# Side-chain replacements in a minibinder against a bacterial DUF4365 domain-containing protein

The target is a bacterial DUF4365 domain-containing protein.

Target sequence: MDVVDLGALVITRRNGSEPIRADGESVGTLGEFWSWACSDLASNTMRGVLAEYLVATALGAATATRVEWDTVDIRTPEGWRVEVKSAAYLQSWAQSQLSEISFSIAPASGWDAKTGTTSADVLRRADVYVFCLLHHQDKQTLNPLDLGQWTFHVLPTRVLDERCPDQKTIRLSSLERLSPLKTGFGGLHKAVASCADGVHGS

Starting binder sequence: VIDNSEFPRRLYEAARRGSRYTMSEALQIASDVLAEFARANGQDVDRYLMDLMGLLANHNPKTPRELLESAAWIARDWAEALAR

The two are predicted to dock like this:
């Protein structure tokens, strides 16, 4: 009797034209489902995924699928481990005022989806943090697909470990006092490279 | 005399049991505790809950545990601000 294989699934890249079928008949496409499920790019979930995709794209790491269970958000071809955080002044729900900009920066236990085990160590595992701010403040013209509406603050993880070892959150003004590299999408790879090469005195 | 450090402690305790909750249940727990925090300190409950929702959205918690931990961090920061 074969043992049922409950190991982690191998995820392959799918095509939006793939049909959804009932009794051999198409009832829609995967792309139609994605549009239905993912069109609110201002929601916290989709904004976070979009920010991760933008950073992965800038770093040449968006050629596979997103790995949701990994201990860091992005692993680059150069071997850099990158953590991505996002925040916005505008949310998808009705607001009486702009949201405060704050990011979670807490160290974490590592969980390995392939083995189902947890590291005992609580630490930050990335080499670099990228804080993605969707800075636009007018809901009538908000467009997360307009990369001019984003600013990226790039910081070596070592700076967080030295200056904020136990700190769980960081407000935008406090983040700016850590002197991160501030850039738009076009400068993002250079900023991450600079922060990842910190052992070279840069 | 209100011990404002009680509120983050209660949220951290709930976070340790986070596997018992859905995201909706975790949000309800966080909202209830922070509404109590606001009332105990004579603060505008609706303003506090609106601010909580925005900060949680920006922290982007992906599990009930992470949601409750983020709420606990927010409560601690608010308690520290009120102590000054």
């Amino acid at each position: 009797m074969d043992v049922v294989d409950l190991g982690a699934l191998v995820i392959t890249r799918r095509n939006g034209s793939e049909p959804i079928r009932a009794d051999g008949e198409s009832v829609g496409t995967l792309g139609e489902f994605w549009s239905w499920a993912c069109s609110d790019l201002a929601s916290n979930t989709m904004r976070g995924v979009l920010a991760e995709y933008l950073v992965a794209t800038a770093l040449g790491a968006a050629t596979a699928t997103r790995v949701e269970w990994d201990t860091v958000d992005i692993r680059t071809p150069e071997g850099w481990r990158v953590e991505v955080k996002s925040a916005a002044y505008l949310q998808s729900w009705a607001q009486s005022q702009l949201s405060e900009i704050s990011f979670s920066i807490a160290p974490a236990s590592g969980w390995d989806a392939k083995t189902g085990t947890t590291s005992a160590d609580v630490l930050r595992r990335a080499d670099v943090y990228v804080f993605c701010l969707l800075h636009h403040q007018d809901k009538q013209t908000l467009n997360p697909l307009d990369l001019g509406q984003w600013t990226f603050h790039v910081l070596p993880t070592r700076v967080l470990d030295e200056r904020c070892p136990d700190q769980k959150t960081i407000r935008l003004s406090s983040l700016e006092r850590l002197s991160p590299l501030k850039t738009g999408f076009g400068g993002l790879h250079k900023a991450v490279a600079s922060c990842a090469d910190g052992v070279h005195g840069s | 005399v209100i011990d404002n450090s009680e509120f983050p402690r209660r949220l951290y305790e709930a976070a340790r049991r986070g596997s018992r909750y859905t995201m909706s249940e975790a949000l309800q727990i966080a909202s209830d505790v922070l509404a109590e925090f606001a009332r105990a300190n004579g603060q505008d409950v609706d303003r506090y809950l609106m601010d909580l929702m925005g900060l949680l959205a920006n922290h982007n918690p992906k599990t009930p545990r992470e949601l409750l931990e983020s709420a606990a961090w927010i409560a601690r920061d608010w308690a520290e601000a009120l102590a000054r």

All structures and changes in binding described here are computed predictions, not measurements.

## Asn58→Leu

The binder's Asn58 lies against target Ala87 and hydrogen-bonds to the target's Arg47, Gln91 and the backbone of Ala88 and Glu100. Leucine here is predicted to be deleterious. The mutant has no reliably modelled pose, probably because leucine, although similar in size, cannot form those side-chain bonds.

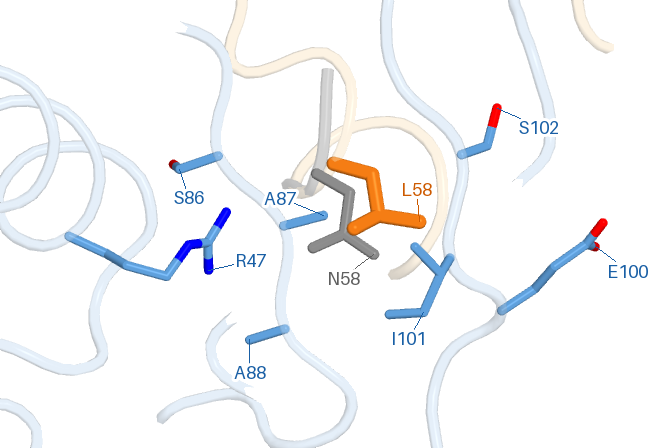
Asn58→Leu overlaid on the starting pose, with the old side chain gray, the new one orange, and target residues including Arg47, Ala88 and Glu100 blue. Here and below, any dashes link polar atoms that lie close in one sampled model; a bond that most other predictions lack is treated as absent in the text.

## Asn60→Leu

Asn60, in the loop after the binder's third helix, hydrogen-bonds to target Asn44. The leucine mutant is expected to be a weaker binder. Its placement is uncertain, suggesting that the paired amides help anchor the loop.

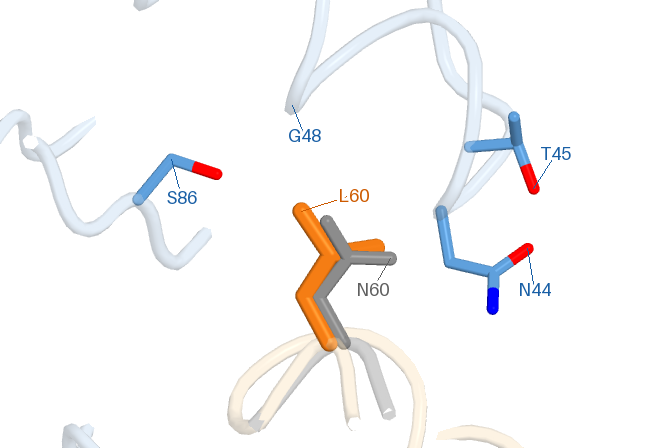
Asn60→Leu beside target Asn44, Thr45, Gly48 and Ser86.

## His59→Thr

At the end of binder helix 3, His59 hydrogen-bonds to target Ser102 and touches Ser104 and Thr169. The calculation disfavors threonine and yields no dependable complex. A short, branched side chain may be unable to span the surface that the ring covers.

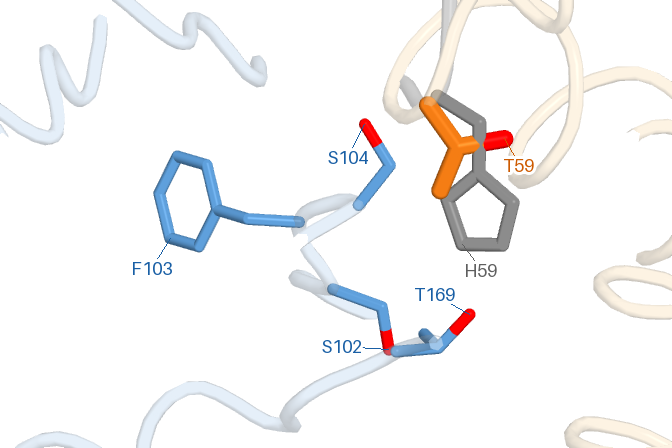
His59→Thr with target Ser102, Phe103, Ser104 and Thr169.

## Asp51→Ser

Asp51, on binder helix 3, hydrogen-bonds to target Gln97. Serine brings a large predicted gain, and this mutant becomes the working design. Ser51 bonds to target Glu100 instead, while binder Asn60 settles against target Asn44 and adds a bond to its backbone. Removing a negative charge near Glu100 may help in this particular sequence, but so may the adjustment of the loop.

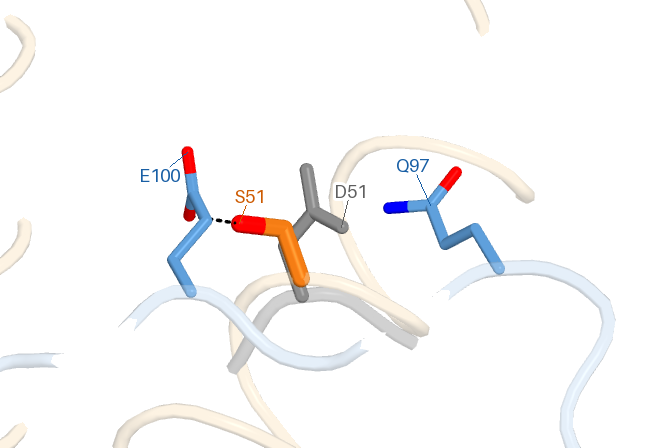
Asp51→Ser near target Gln97 and Glu100.

## Leu34→Val, Met50→Glu, Met53→Arg and Ala81→Asp

On binder helix 3, Met50 rests against target Trp93, Gln95 and Gln97, and Met53 against Trp93. Binder Leu34 (helix 2) and Ala81 (helix 4) make no lasting target contact. The combination is predicted to be beneficial, and all four replacements enter the working design.

Glu50 hydrogen-bonds to target Ser96 and the backbone of Ser96 and Gln97, and Asp81 forms a salt bridge with target Arg171. Arg53 keeps the tryptophan contact, Val34 stays out of the interface, and binder Ser51 gains a bond to Gln97. The new polar pairings plausibly explain the gain, although no single replacement can be credited.

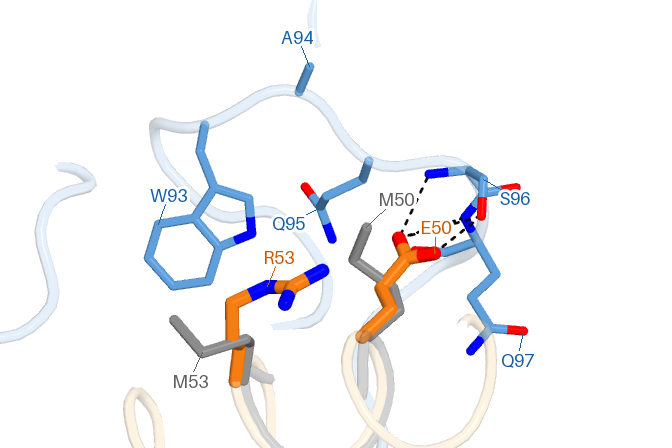
Met50→Glu and Met53→Arg along the target loop from Trp93 to Gln97.

## Arg47→Tyr

The binder's own Arg47, on helix 3, hydrogen-bonds to target Gln97. With tyrosine, the mutant is predicted to bind worse. Tyr47 leans on Gln97 and bonds to it through the binder's backbone, while binder His59 and Trp73 lose touch with target Ser104 and Ala106, respectively. These losses may outweigh the contacts gained elsewhere.

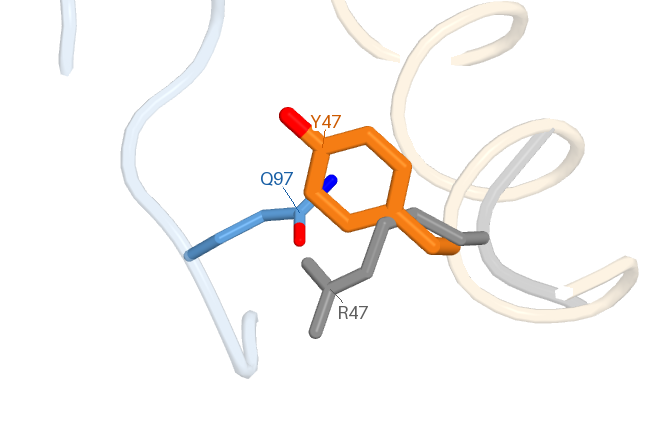
Binder Arg47→Tyr next to target Gln97.

## Ala75→Leu

Ala75, on binder helix 4, has no persistent contact with the target. Leucine gives a predicted loss. It makes no steady contact either, yet the interface shifts: binder Asp77 gains a salt bridge with target Arg171, while some packing against target Asn44, Ser104 and Ala106 disappears. The added bulk may alter how the binder's helices fit together.

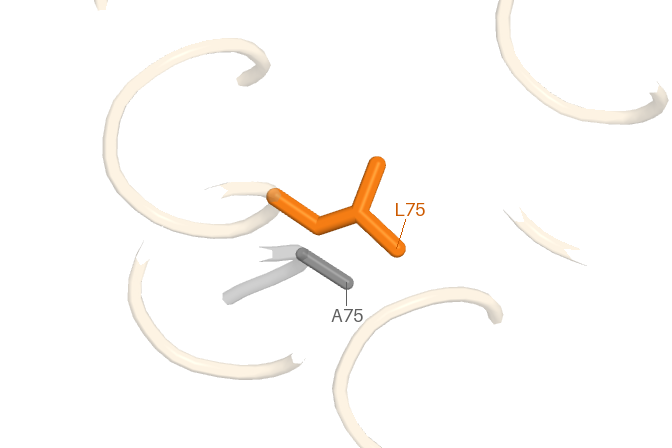
Ala75→Leu, with no target residue near enough to be drawn.

## Glu50→Asp, Gly54→Ser, Lys62→Ala and Asp77→Leu

Binder Glu50 bonds to target Ser96 and Gln97, and binder Gly54 grazes target Gln91, Trp93 and Ser99. The binder's Lys62 lies near the like-charged target Arg66, and its Asp77 hydrogen-bonds to target Thr169. This mutant is expected to be a much weaker binder. No trustworthy pose emerges; shorter reach at 50, crowding at 54 or a lost bond at 77 could outweigh any relief of repulsion.

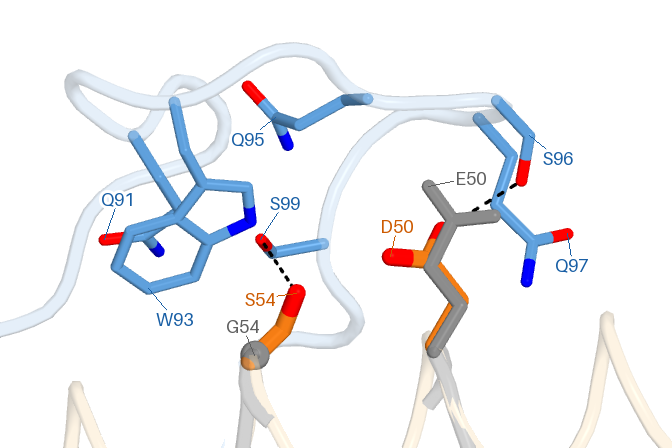
Glu50→Asp and Gly54→Ser among target residues including Gln91, Trp93, Ser96 and Gln97.

## Ser51→Asp

In the working design, Ser51 hydrogen-bonds to target Gln97. Restoring aspartate is predicted to be neutral, and serine stays. Asp51 bonds to the same partner, so serine's earlier advantage appears to depend on the surrounding sequence.

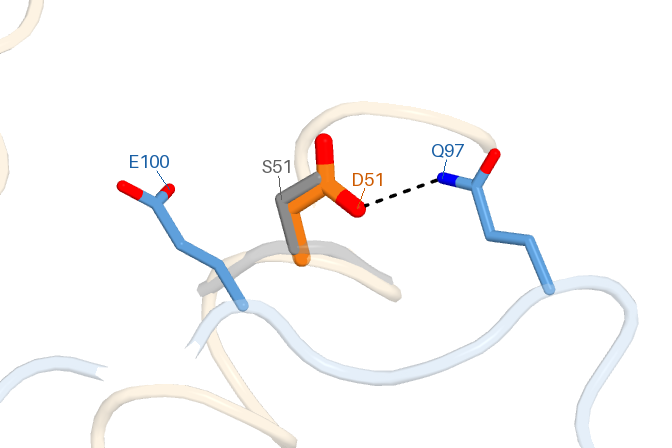
Ser51→Asp with target Gln97 and Glu100.

## Glu50→Gln, Ser51→Arg, Ala57→Leu and Asp77→Gln

Binder Glu50 and Ser51 bond to the target's Ser96–Gln97 segment, and Asp77 to target Thr169. Ala57, on binder helix 3, nestles against target Asn44 and Trp93. The predicted loss is large.

Arg51 forms a salt bridge with target Glu100 and Leu57 additionally reaches target Gln91, but both new glutamines only skim the surface. Losing the hydrogen bonds of the two carboxylates is a plausible cause, though bulk at 57 may contribute.

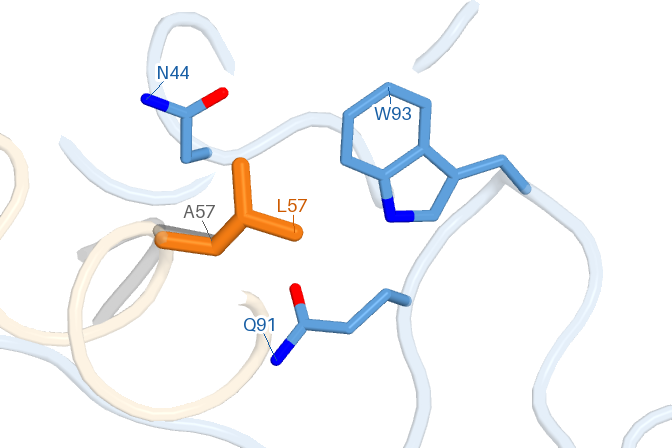
Ala57→Leu with target Asn44, Gln91 and Trp93.

## Glu50→Asp, Arg53→Val, His59→Phe and Asp81→Leu

The binder's Glu50, Arg53, His59 and Asp81 engage the target's Ser96–Gln97 backbone, Trp93, Ser102 and Arg171, respectively. Together these replacements are strongly disfavored by the calculation.

Asp50 still bonds to Ser96 but misses the backbone, and Val53 still touches Trp93. Phe59 covers histidine's surface without its hydrogen bond, while Leu81 merely rests on Arg171. Binder Asp77 takes over that salt bridge and gives up target Thr169. Packing apparently cannot make up for the lost polar bonds.

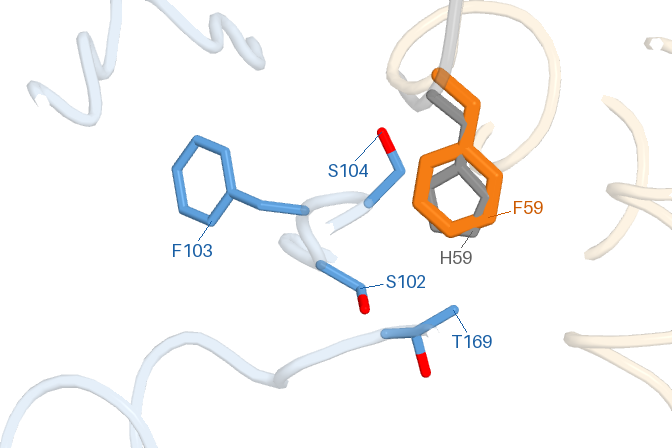
His59→Phe against target Ser102, Phe103, Ser104 and Thr169.

## Ala57→Glu

Binder Ala57 touches target Asn44 and Trp93, and its backbone hydrogen-bonds to target Arg47. Glutamate is predicted to be highly deleterious. The mutant cannot be placed with confidence, perhaps because so close an approach leaves little room for a longer, charged side chain and its surrounding water.

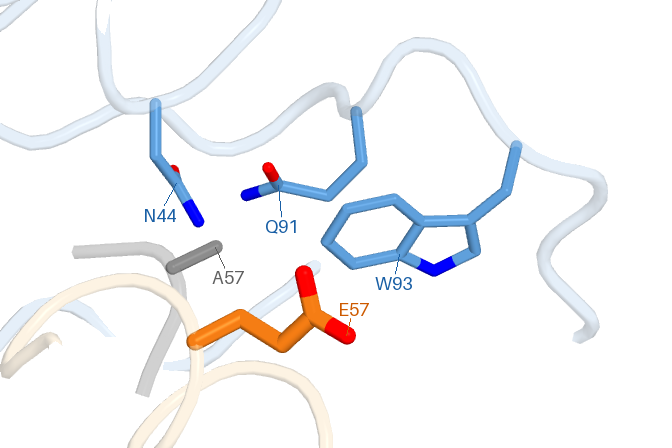
Ala57→Glu near target Asn44, Gln91 and Trp93.

## Ser51→Arg, Arg53→Leu, Arg76→Leu and Asp81→Asn

Binder Ser51, Arg53 and Asp81 contact target Gln97, Trp93 and Arg171, respectively, while Arg76, on binder helix 4, brushes target Lys168. The mutant is predicted to bind about as well as the working design and is not carried forward.

Arg51 pairs with target Glu100, Leu53 lies on Trp93, and Leu76 has no stable contact. Asn81 scarcely reaches Arg171, but binder Asp77 trades its bond to target Thr169 for that salt bridge. Gains and losses may cancel.

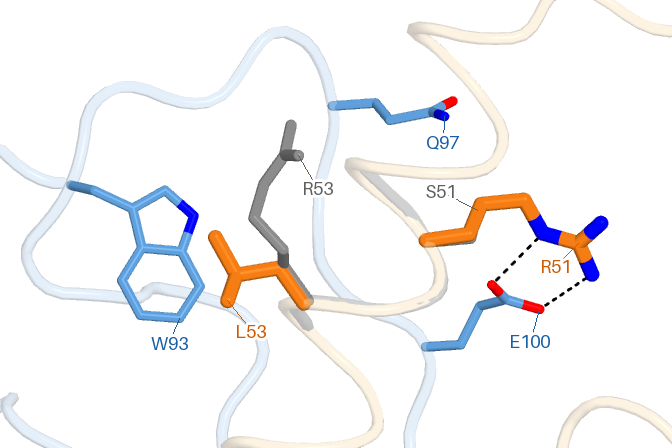
Ser51→Arg and Arg53→Leu with target Trp93, Gln97 and Glu100.

## Arg76→Glu

Binder Arg76 makes only glancing contact with target Lys168. Reversing its charge is favored by the calculation, and Glu76 joins the working design. It has no steady target partner, so contacts do not explain the gain. A more favorable charge near Lys168 is one possibility.

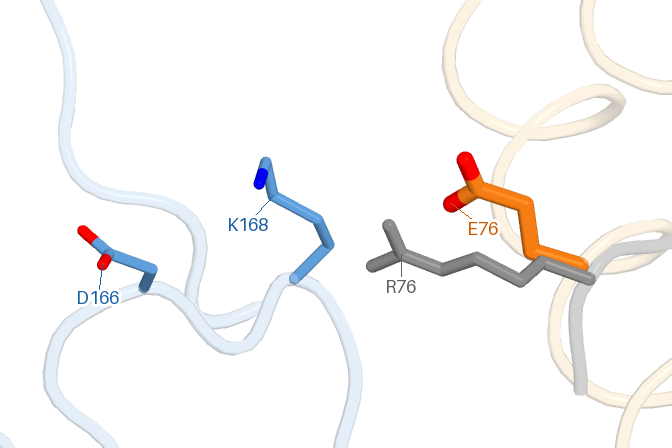
Arg76→Glu near target Asp166 and Lys168.

## Arg47→Lys, Arg53→Leu, Asn58→Arg and Asn60→Gly

Binder Arg47 and Arg53 now lightly touch target Gln97 and Trp93, respectively. The binder's Asn58 bonds to target Ala88, Gln91 and Glu100, and its Asn60 to target Asn44. The mutant is predicted to bind far worse. It has no reliable pose, and loss of both asparagines is the likeliest cause, consistent with the single leucine replacements at those positions.

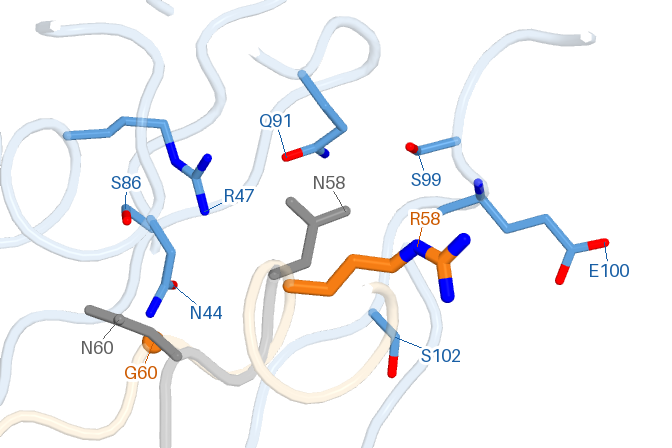
Asn58→Arg and Asn60→Gly amid target residues including Asn44, Arg47, Gln91 and Glu100.

## The resulting design and the target's preferences

The best design overall carries Leu34→Val, Met50→Glu, Asp51→Ser, Met53→Arg, Arg76→Glu and Ala81→Asp. It is predicted to bind far better than the starting binder, with a confidently modelled interface.

Final binder sequence: VIDNSEFPRRLYEAARRGSRYTMSEALQIASDVVAEFARANGQDVDRYLESLRGLLANHNPKTPRELLESAAWIAEDWAEDLAR

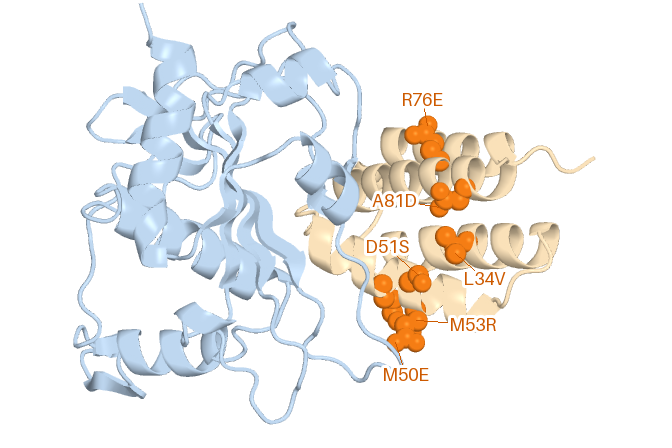
The whole final complex, with the target pale blue, the binder pale orange, and side chains that differ from the start as orange spheres.

The predictions favor a largely polar interface centered on binder positions 57 to 60. They prefer a small alanine at 57, asparagine at 58 to bond to target Gln91 and nearby backbone, histidine at 59 to combine packing with a bond to target Ser102, and asparagine at 60 for target Asn44. Binder Leu55 and Trp73 add packing, though neither is varied here.

Around this center, the favored designs carry acidic side chains: Glu50 to reach the target's Ser96–Gln97 backbone, Asp77 for target Thr169, Asp81 for target Arg171, and Glu76 near target Lys168. Of these, only Glu76 is tested alone. Binder positions 51 and 53 appear more tolerant once Glu50 and its accompanying replacements are present. The calculations disfavor trading hydrogen-bonding groups at 58 to 60 for hydrocarbon, as well as glutamate at 57, tyrosine at 47 and the extra bulk of leucine at 75.